# An antibody interface on Hsp20

The target was Hsp20, a small heat shock protein from Nitrososphaerota, and the sequence used may represent just one domain. Its site lay mostly on beta strands, with adjoining loops and a short helical stretch, and mixed hydrophobic with charged side chains. The binder was an antibody Fv.

Target sequence: MTKDQKPQFKAREAEAKNWVYDLIKGDNQFVFVAEVPGPDDKIMVRLIDGILYVRGSGGFSKEVIIEGSNEMQISDFKYRNGVLTLKIN

Starting binder: VH: QVQLVESGGGVVQPGRSLRLSCAASGFTISDYDMHWVRQAPGKGLEWVAIIFRFSDKKYYADSVKGRFTISRDNSKNTLHLQMNSLRAEDTAIYYCARGMPFTRSYYEMLAIEVWGQGTTVTVSS VL: QSVLTQPPSVSEAPRQRVTISCSGSSSYIGRQGVNWYQQFPGKAPKLLIYYNDKRASGVSDRFSGSKSGTSASLAISGLQSEDEAYYYCAAWGPKGISWVFGGGTKLTVL

Co-folded model of the target and the binder:
């Protein structure tokens, strides 16, 4: 059972069209920046085997493959003005 | 009250299969990471398997990979461990366990918080 | 085959303080929170400390945790006979997919 059991075609298409993120690669680290619907206590993030899972309010749910992050962890979380910033190292 | 109750343990011969179940009450099982952890007689704790809340991804200890399968039935609020090709070294108490709830700390605070009382599996000739 | 090393046993007199060490590589301890579990014989483990130094709900402030470099410690002050148990450290593995437990430490209160 998947938690996003809506028409997969439409959900994935909406993700591609309407969501922009920035991934800044550093030496042995990444910074992930994206707009995510809040408030911050409705935001959940998880990095599992190189895949970043991001959930926000209103059923917001996204997955991002971060190559090179398989043995890293989320080390910092900031949310301000609708923008999520994560440090991954 | 939050509670986990394991069942399905028993005595089986090597090479046989056994299926463990874990009934969860007081919370919705799909909202949490769920684990199996085992403890051989007189030995320490050994993590066995996880099923993640977000993606139904499953990961296993190397000692059981390919033989054991973790699963959950959200409609019955139960966790399962299918154990195939059992070996003597699989003899242990098997605990069903739940991760901590997600909190405002949105990173790796994933401690295993709630434990069942365990069910005993003995693999013996 | 634990990558987290704990002494097999420690002992100390009542009302004294004891520490239990947990050491491992930086990929387990240096970058992650370390958890501590208490287990009485015949009982399930109980979470005491998570993320190095945070006490679980209902845990006495006689229990405290710390981490320095690639070593973590559980400290128990004001030792009581009911503290006699096994104590396990645990860390989240470097791939972010599994827990690893230390071999456990038997605490005896003399």
């Amino acid at each position: 059972m998947t938690k996003d059991q809506k028409p997969q075609f439409k959900a994935r298409e909406a993700e591609a069209k309407n969501w922009v993120y920035d991934l800044i690669k550093g030496d042995n680290q990444f910074v992930f920046v994206a707009e995510v619907p809040g408030p911050d206590d409705k935001i959940m993030v998880r990095l599992i085997d190189g895949i970043l899972y991001v959930r926000g309010s209103g059923g917001f749910s996204k997955e991002v493959i971060i190559e090179g992050s398989n043995e890293m962890q989320i080390s910092d979380f900031k949310y301000r003005n609708g923008v999520l910033t994560l440090k991954i190292n | 009250q939050v509670q986990l109750v394991e069942s399905g343990g028993g005595v089986v011969q090597p090479g046989r299969s056994l299926r463990l179940s874990c009934a969860a009450s007081g919370f919705t099982i799909s909202d949490y990471d769920m684990h199996w952890v085992r403890q051989a007689p007189g030995k320490g704790l050994e993590w066995v398997a996880i099923i993640f809340r977000f993606s139904d991804k499953k990961y296993y200890a190397d000692s059981v990979k390919g033989r054991f399968t973790i699963s959950r039935d959200n409609s019955k609020n139960t966790l399962h461990l299918q154990m195939n090709s059992l070996r003597a070294e699989d003899t242990a108490i098997y605990y069903c366990a739940r991760g901590m709830p997600f909190t405002r700390s949105y990173y790796e605070m994933l401690a295993i918080e709630v434990w069942g009382q365990g069910t005993t599996v003995t693999v013996s000739s | 085959q634990s990558v987290l090393t704990q002494p097999p046993s420690v002992s100390e007199a009542p009302r004294q303080r004891v520490t239990i060490s947990c050491s491992g590589s930086s990929s387990y301890i240096g970058r992650q929170g370390v958890n501590w579990y208490q287990q009485f014989p015949g009982k399930a483990p109980k979470l005491l400390i998570y993320y190095n130094d945070k006490r679980a709900s209902g845990v006495s402030d006689r229990f405290s945790g710390s981490k320095s470099g690639t070593s973590a410690s559980l400290a128990i002050s004001g030792l009581q006979s009911e503290d006699e148990a096994y104590y396990y450290c645990a860390a989240w593995g470097p791939k972010g997919i599994s827990w690893v437990f230390g071999g456990g430490t038997k605490l005896t209160v003399l």

Heavy-chain residues carry the prefix H:, light-chain residues L:, and target residues no prefix. Numbering is sequential along each chain, without an antibody numbering scheme. All structures and binding effects were computed and would need confirming by experiment. Each mutant was compared with the parent sequence, the best design up to that point.

## CDR-L3, CDR-H2 and the edges of the site

The first mutant changed P to S at position L:94 and I to D at L:97. The proline had grazed N70, E71 and M72, and the isoleucine I48 and D49. For this variant, predicted binding stayed about the same, and the parent sequence was kept. Neither new residue held a steady contact, and the pose shifted, pairing H:D31 with R55. The original contacts may have contributed little.

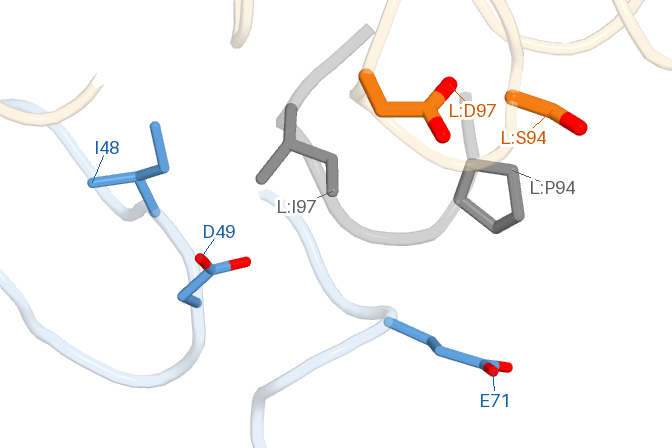
P to S at L:94 and I to D at L:97, with old side chains gray, new ones orange, and target I48, D49 and E71 blue. Here and below, any dashes link polar atoms that lie close in one sampled model; the description keeps to bonds found in a majority of the models.

Next came F to E at position H:54 with P to I at L:94. The phenylalanine had rested against M44, R46, Y53 and R55, while the proline skimmed the loop around E71. The prediction was an improvement, and both changes entered the parent sequence. H:E54 formed a salt bridge with R46 and still packed on Y53, L:I94 made only glancing contact, and H:E108 gained a hydrogen bond to the I74 backbone. An acid plausibly suited this arginine-bearing patch, though this mutant alone could not divide the credit.

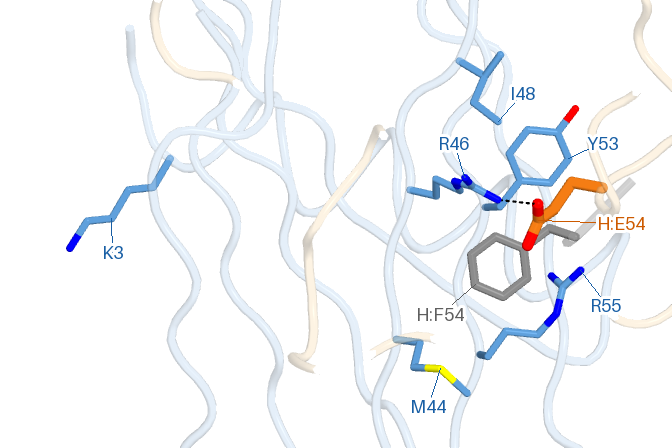
F to E at H:54, shown with target M44, R46, Y53 and R55.

## The strands facing CDR-H3 and CDR-H2

E to D at position H:108 was paired with K to A at L:95. The glutamate had packed on Q73 and hydrogen-bonded to the I74 backbone, while its own backbone bonded to R46. The lysine had brushed E71. Computed affinity turned out far lower, and the pair was dropped. No reliable pose emerged, so contacts could not explain the loss.

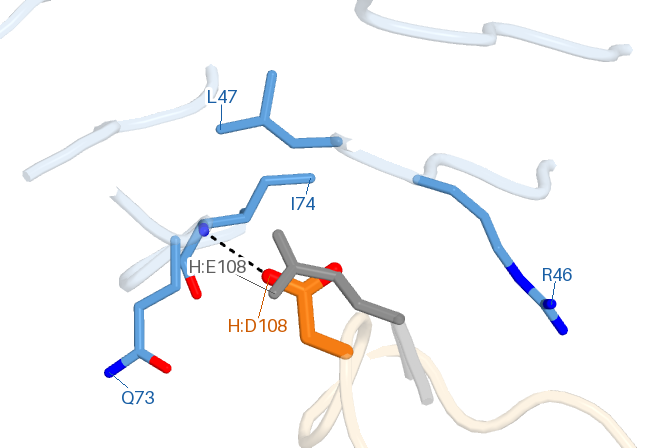
E to D at H:108, with target R46, L47, Q73 and I74.

Another mutant combined S to V at position H:105 with R to Y at L:31. The serine had hydrogen-bonded to the backbones of I43 and V45 and touched F77; the arginine had bonded to N89 and lain against Q73. Incorporating these changes reduced predicted affinity, and neither was kept. H:V105 had no stable contact, and L:Y31 retained only Q73. A branched side chain may have fitted poorly so near the target backbone, although losing N89 could also have mattered.

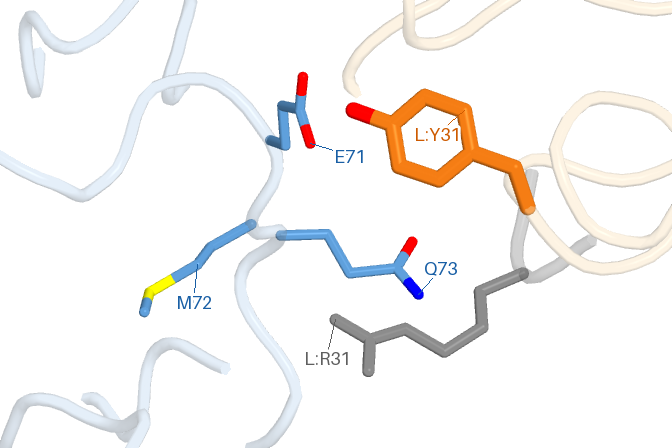
R to Y at L:31, with target E71, M72 and Q73 and the old binder overlaid on the new pose.

K to R at position H:57 replaced a lysine that had packed on I51. For this variant, modelled binding improved, and it became the parent sequence. The arginine formed a salt bridge with D49, and the L:R31 backbone gained a hydrogen bond to Q73. Since the charge was unchanged, the benefit probably came from arginine's longer reach and broader hydrogen-bonding group.

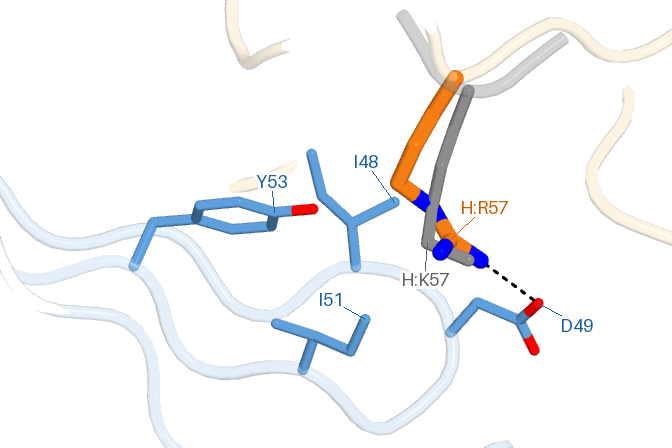
K to R at H:57, with target I48, D49, I51 and Y53.

S to G at position H:105 was tried with Y to P at H:107 and Q to N at L:32. The serine had contacted I43, V45 and F77, the tyrosine had grazed V45 and R46, and the glutamine had bonded to Q73. The computed result was a large setback, so the parent sequence stood. L:N32 kept its bond, but H:G105 and H:P107 made no lasting contact, and H:Y106 left I74 and F77. Proline, which restricts the backbone and lacks an amide hydrogen, may have distorted the loop.

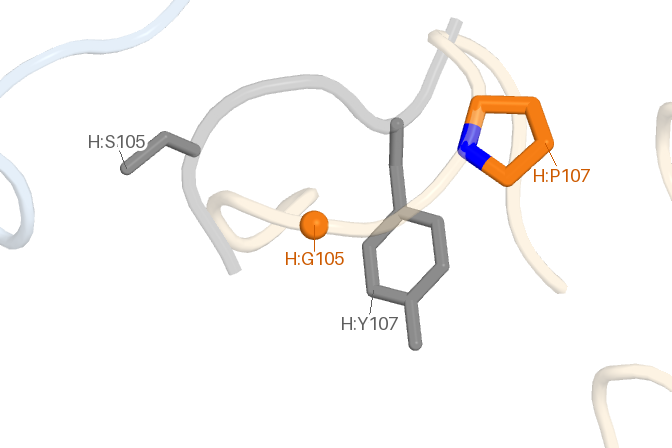
S to G at H:105 and Y to P at H:107, with the old binder overlaid on the new pose.

## The surface around R46

The next mutant carried F to H at position H:52, R to D at H:53 and Y to F at H:106. H:F52 had packed on R46 and I48, H:R53 had sat near the like charges of R46 and R55, and H:Y106 had lain against I74 and F77. Predicted affinity came out far lower, and the set was discarded. Without a dependable pose, no single change could be blamed.

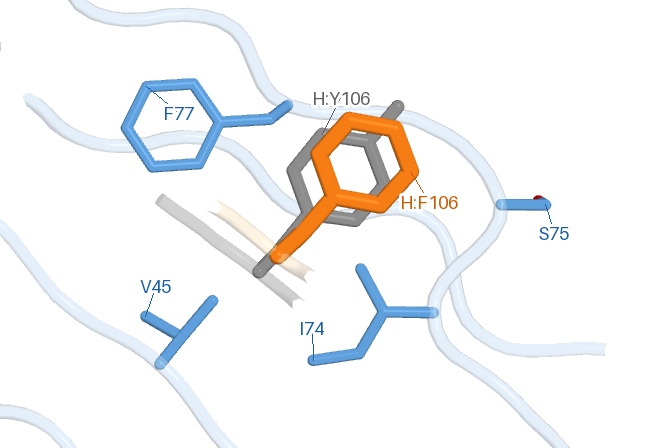
Y to F at H:106, with target V45, I74, S75 and F77.

F to I at position H:52 and R to L at H:53 revisited the residues beside R46, I48 and R55. They came with F to M at H:102, whose ring had covered M44 and R46. Incorporating the set boosted expected affinity, and all three were carried forward. H:I52 packed on I48 and Y53, H:L53 only skimmed the arginines, and H:M102 kept the ring's partners. Elsewhere, H:R57 paired with E63 and H:M109 met I48. Relief of charge repulsion was a plausible contributor, but was not isolated.

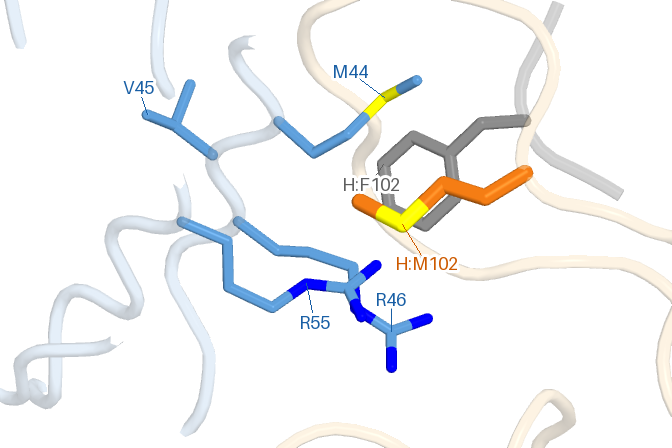
F to M at H:102, with target M44, V45, R46 and R55.

L to R at position H:53 was then combined with R to E at L:31. The leucine had lightly touched R46 and R55, and L:R31 had met Q73 through packing and a backbone hydrogen bond. For this variant, predicted binding deteriorated sharply, and it was set aside. H:R53 again faced positive charges, and L:E31 kept only the packing. Repulsion and the lost bond may have outweighed new CDR-H3 contacts with I43, L47 and I74.

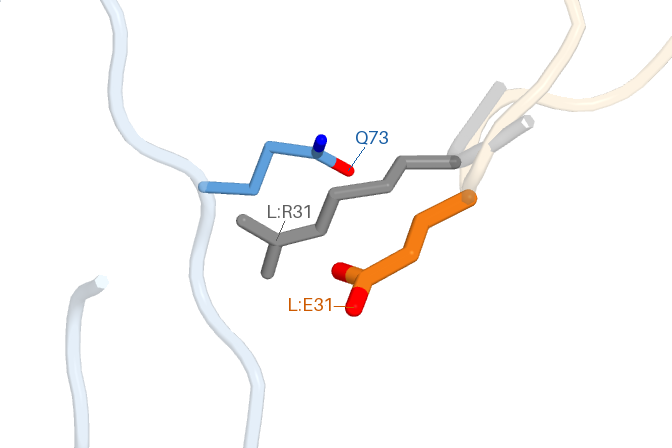
R to E at L:31, with target Q73 and the old binder overlaid on the new pose.

D to Y at position H:33 replaced an aspartate that had formed a salt bridge with R46. The prediction was a major setback, and the aspartate stayed. No trustworthy pose was obtained, but exchanging a small acid for a bulky neutral ring probably removed an anchor and may have crowded the site.

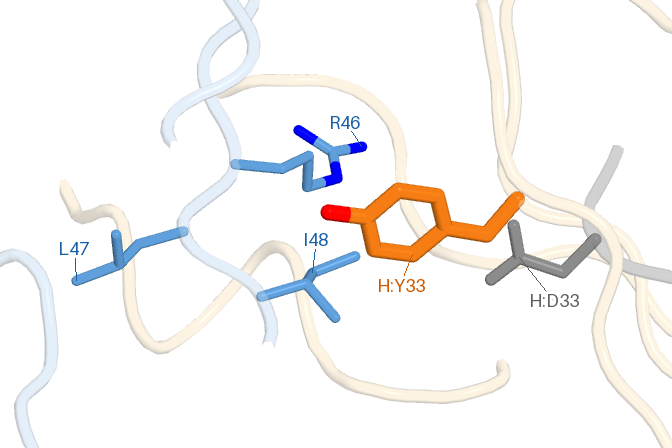
D to Y at H:33, with target R46, L47 and I48.

## The CDR-H3 backbone and the acidic flanks

S to G at position H:105 returned, now with E to S at H:108. The serine had bonded backbone to backbone with V45 and touched F77, while the glutamate had packed against and bonded to Q73. Computed affinity turned out higher, and both changes joined the parent sequence. H:G105 made backbone-to-backbone hydrogen bonds with I43 and V45, and the H:S108 backbone bonded to R46. H:Y106 also reached S75, H:R104 packed on D40, and L:R31 bonded to N89. Smaller side chains probably let the loop settle along the strand, suggesting that glycine's earlier poor showing depended on its sequence context.

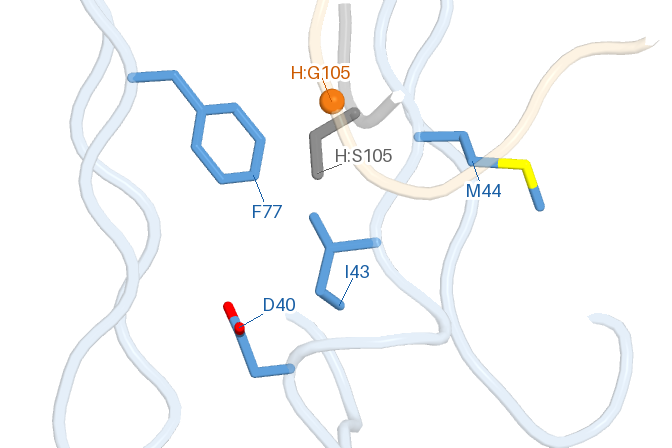
S to G at H:105, with target D40, I43, M44 and F77.

S to P at position H:55 altered a serine that had hydrogen-bonded to E63. Incorporating proline greatly reduced predicted affinity, and it was rejected. H:P55 packed on Y53, but the E63 bond vanished, as did the H:E54 salt bridge to R46 and the H:Y107 contacts with V45 and R46. The rigid ring probably reshaped CDR-H2, with effects that spread to CDR-H3.

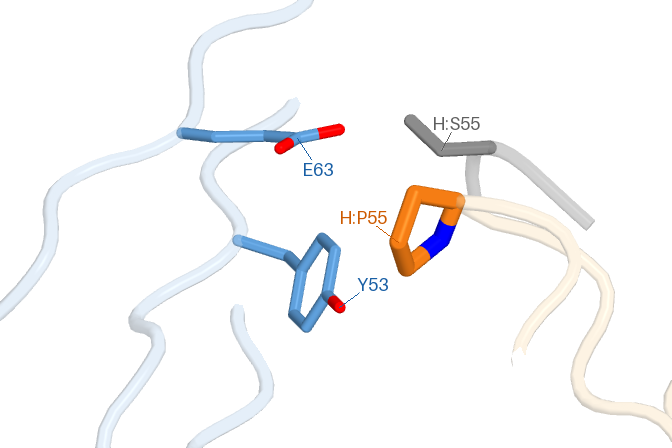
S to P at H:55, with target Y53 and E63.

Y to R at position H:59 accompanied R to Q at H:104. The tyrosine had packed against and bonded to D49; the arginine had formed a salt bridge with D40 and lain against D40, D41 and F77. For this variant, modelled binding deteriorated, and neither change was retained. H:R59 gained a salt bridge to D49, while H:Q104 hydrogen-bonded to D40 and touched D41 but lost F77. The new ion pair apparently could not offset these losses and others, including the H:S55 bond to E63.

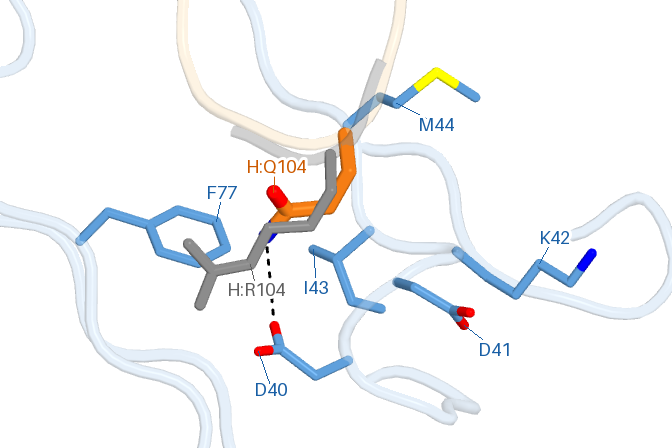
R to Q at H:104, with target residues including D40, D41 and F77.

Another mutant joined Y to D at position H:59, G to N at H:105 and R to E at L:31. The old residues had bonded, respectively, to D49, to the I43 and V45 backbones, and to Q73 and N89. In sum, the prediction was a severe setback, and the parent sequence remained. H:D59 and H:N105 had no steady partners, and L:E31 scarcely reached Q73. Repulsion from D49, crowding at the strand and lost light-chain bonds could each have contributed.

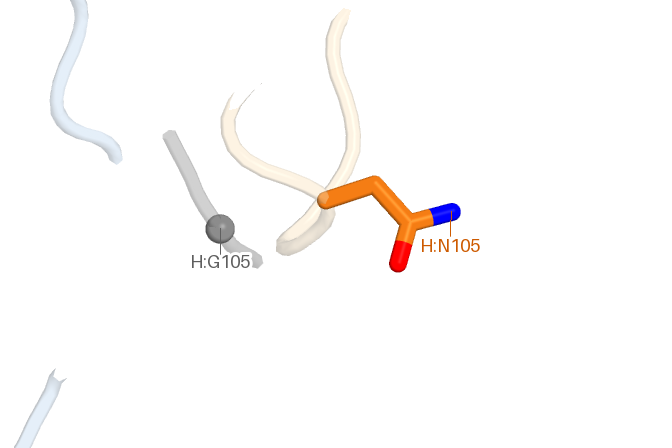
G to N at H:105, with the old binder overlaid on the new pose.

M to H at position H:102 came with R to K at H:104. The methionine had packed on M44 and R46, and the arginine had engaged D40, D41 and F77. Expected affinity came out lower, so both were dropped. Histidine kept methionine's partners, but lysine made no stable contact, and H:Y107 lost its backbone pairing with V45 and L47. Positive charge alone seemed insufficient at H:104, though the histidine might have shared the blame.

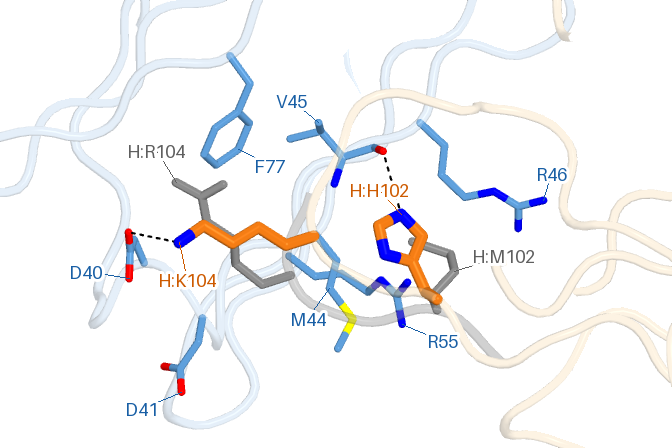
M to H at H:102 and R to K at H:104, with target D40, D41, M44, R46 and F77.

## The patches around Y53 and F77

E to F at position H:54 restored the starting residue where glutamate had paired with R46 and packed on Y53. Incorporating it reduced computed affinity, and glutamate was kept. The ring packed on Y53 and R55 but could form no salt bridge, and H:S55 and H:Y107 lost contacts. This single reversal supported the inference that charge pairing was worth more here than aromatic packing.

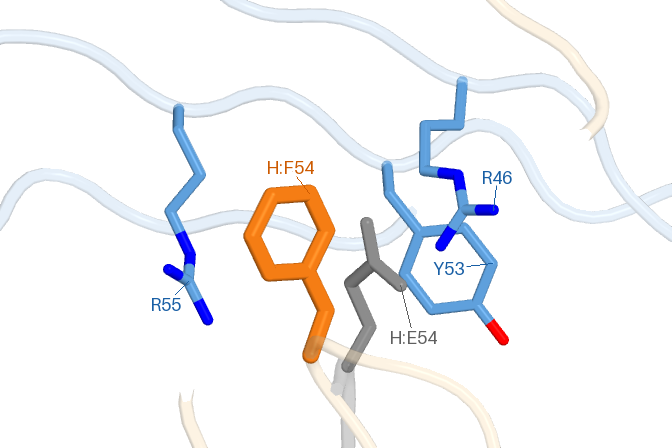
E to F at H:54, with target R46, Y53 and R55.

I to V at position H:52 and L to P at H:53 replaced residues resting on Y53 and R55, respectively. For this variant, predicted binding weakened, and the parent sequence was unchanged. Valine only brushed R46 and I48, and proline only R46. Reduced packing or a constrained backbone probably cost more than a new salt bridge from H:E54 to R55 returned.

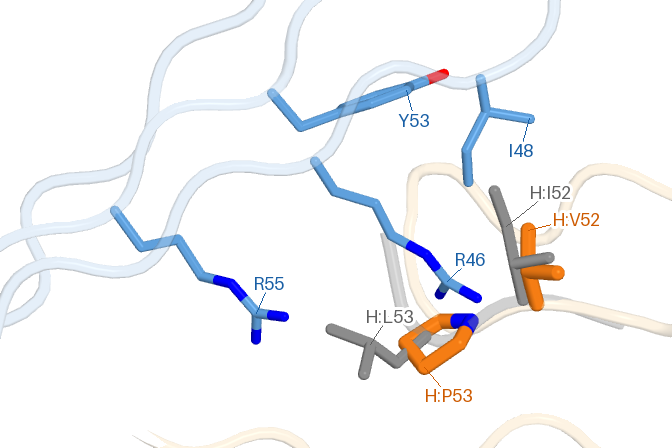
I to V at H:52 and L to P at H:53, with target R46, I48, Y53 and R55.

L to F at position H:53 was paired with Y to G at H:106. The leucine had packed on R55, and the tyrosine on I74, S75 and F77. The computed outcome was a large setback, and the pair was not adopted. H:F53 lay against R46 and Y53, H:E54 switched from R46 to R55, and H:G106 hardly reached V45 and I74. Losing the tyrosine ring probably uncovered a hydrophobic patch, though the CDR-H2 rearrangement may also have hurt.

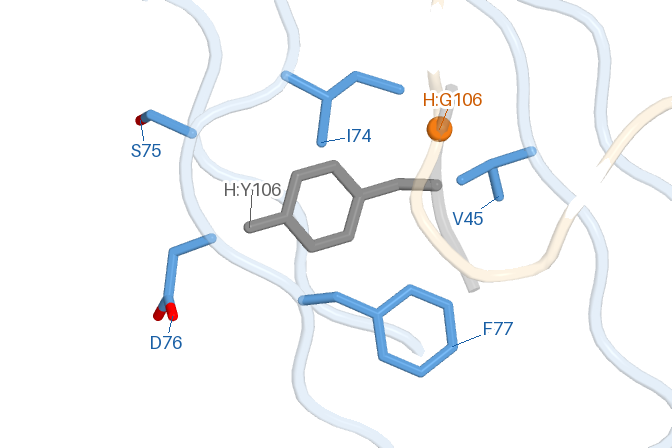
Y to G at H:106, with target V45, I74, S75, D76 and F77.

## The whole interface

The best design overall was the parent sequence established by S to G at H:105 and E to S at H:108. It also carried H:I52, H:L53, H:E54, H:R57, H:M102 and L:I94. It was predicted to bind far better than the starting antibody, and its interface was modelled with confidence.

Final binder: VH: QVQLVESGGGVVQPGRSLRLSCAASGFTISDYDMHWVRQAPGKGLEWVAIIILESDRKYYADSVKGRFTISRDNSKNTLHLQMNSLRAEDTAIYYCARGMPMTRGYYSMLAIEVWGQGTTVTVSS VL: QSVLTQPPSVSEAPRQRVTISCSGSSSYIGRQGVNWYQQFPGKAPKLLIYYNDKRASGVSDRFSGSKSGTSASLAISGLQSEDEAYYYCAAWGIKGISWVFGGGTKLTVL

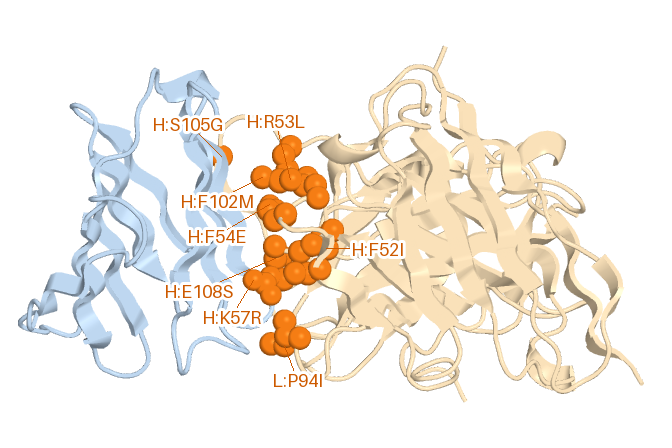
The final complex, with the target pale blue, the binder pale orange, and side chains that differ from the start as orange spheres.

The predictions favored acids at H:33 and H:54 to pair with R46, serine over proline at H:55, and arginine over lysine at H:57, near D49 and E63. These preferences had the clearest support, since each was tested by a single change.

Combined changes pointed more tentatively to aliphatic residues at H:52 and H:53 against Y53 and R55, and methionine at H:102 over M44. They favored small residues at H:105 and H:108, in a loop whose backbone paired with I43, V45 and L47. Around that loop, they favored arginine at H:104 for D40, tyrosine at H:106 for I74 and F77, tyrosine at H:59 for D49, and arginine at L:31 for Q73 and N89.

Mutants fared worse in the predictions when they included positive charge at H:53, acids at H:59 or L:31, valine or asparagine at H:105, or proline at H:53, H:55 or H:107. Overall, the models favored a binder that complemented the target's charges and let CDR-H3 lie closely along its strand.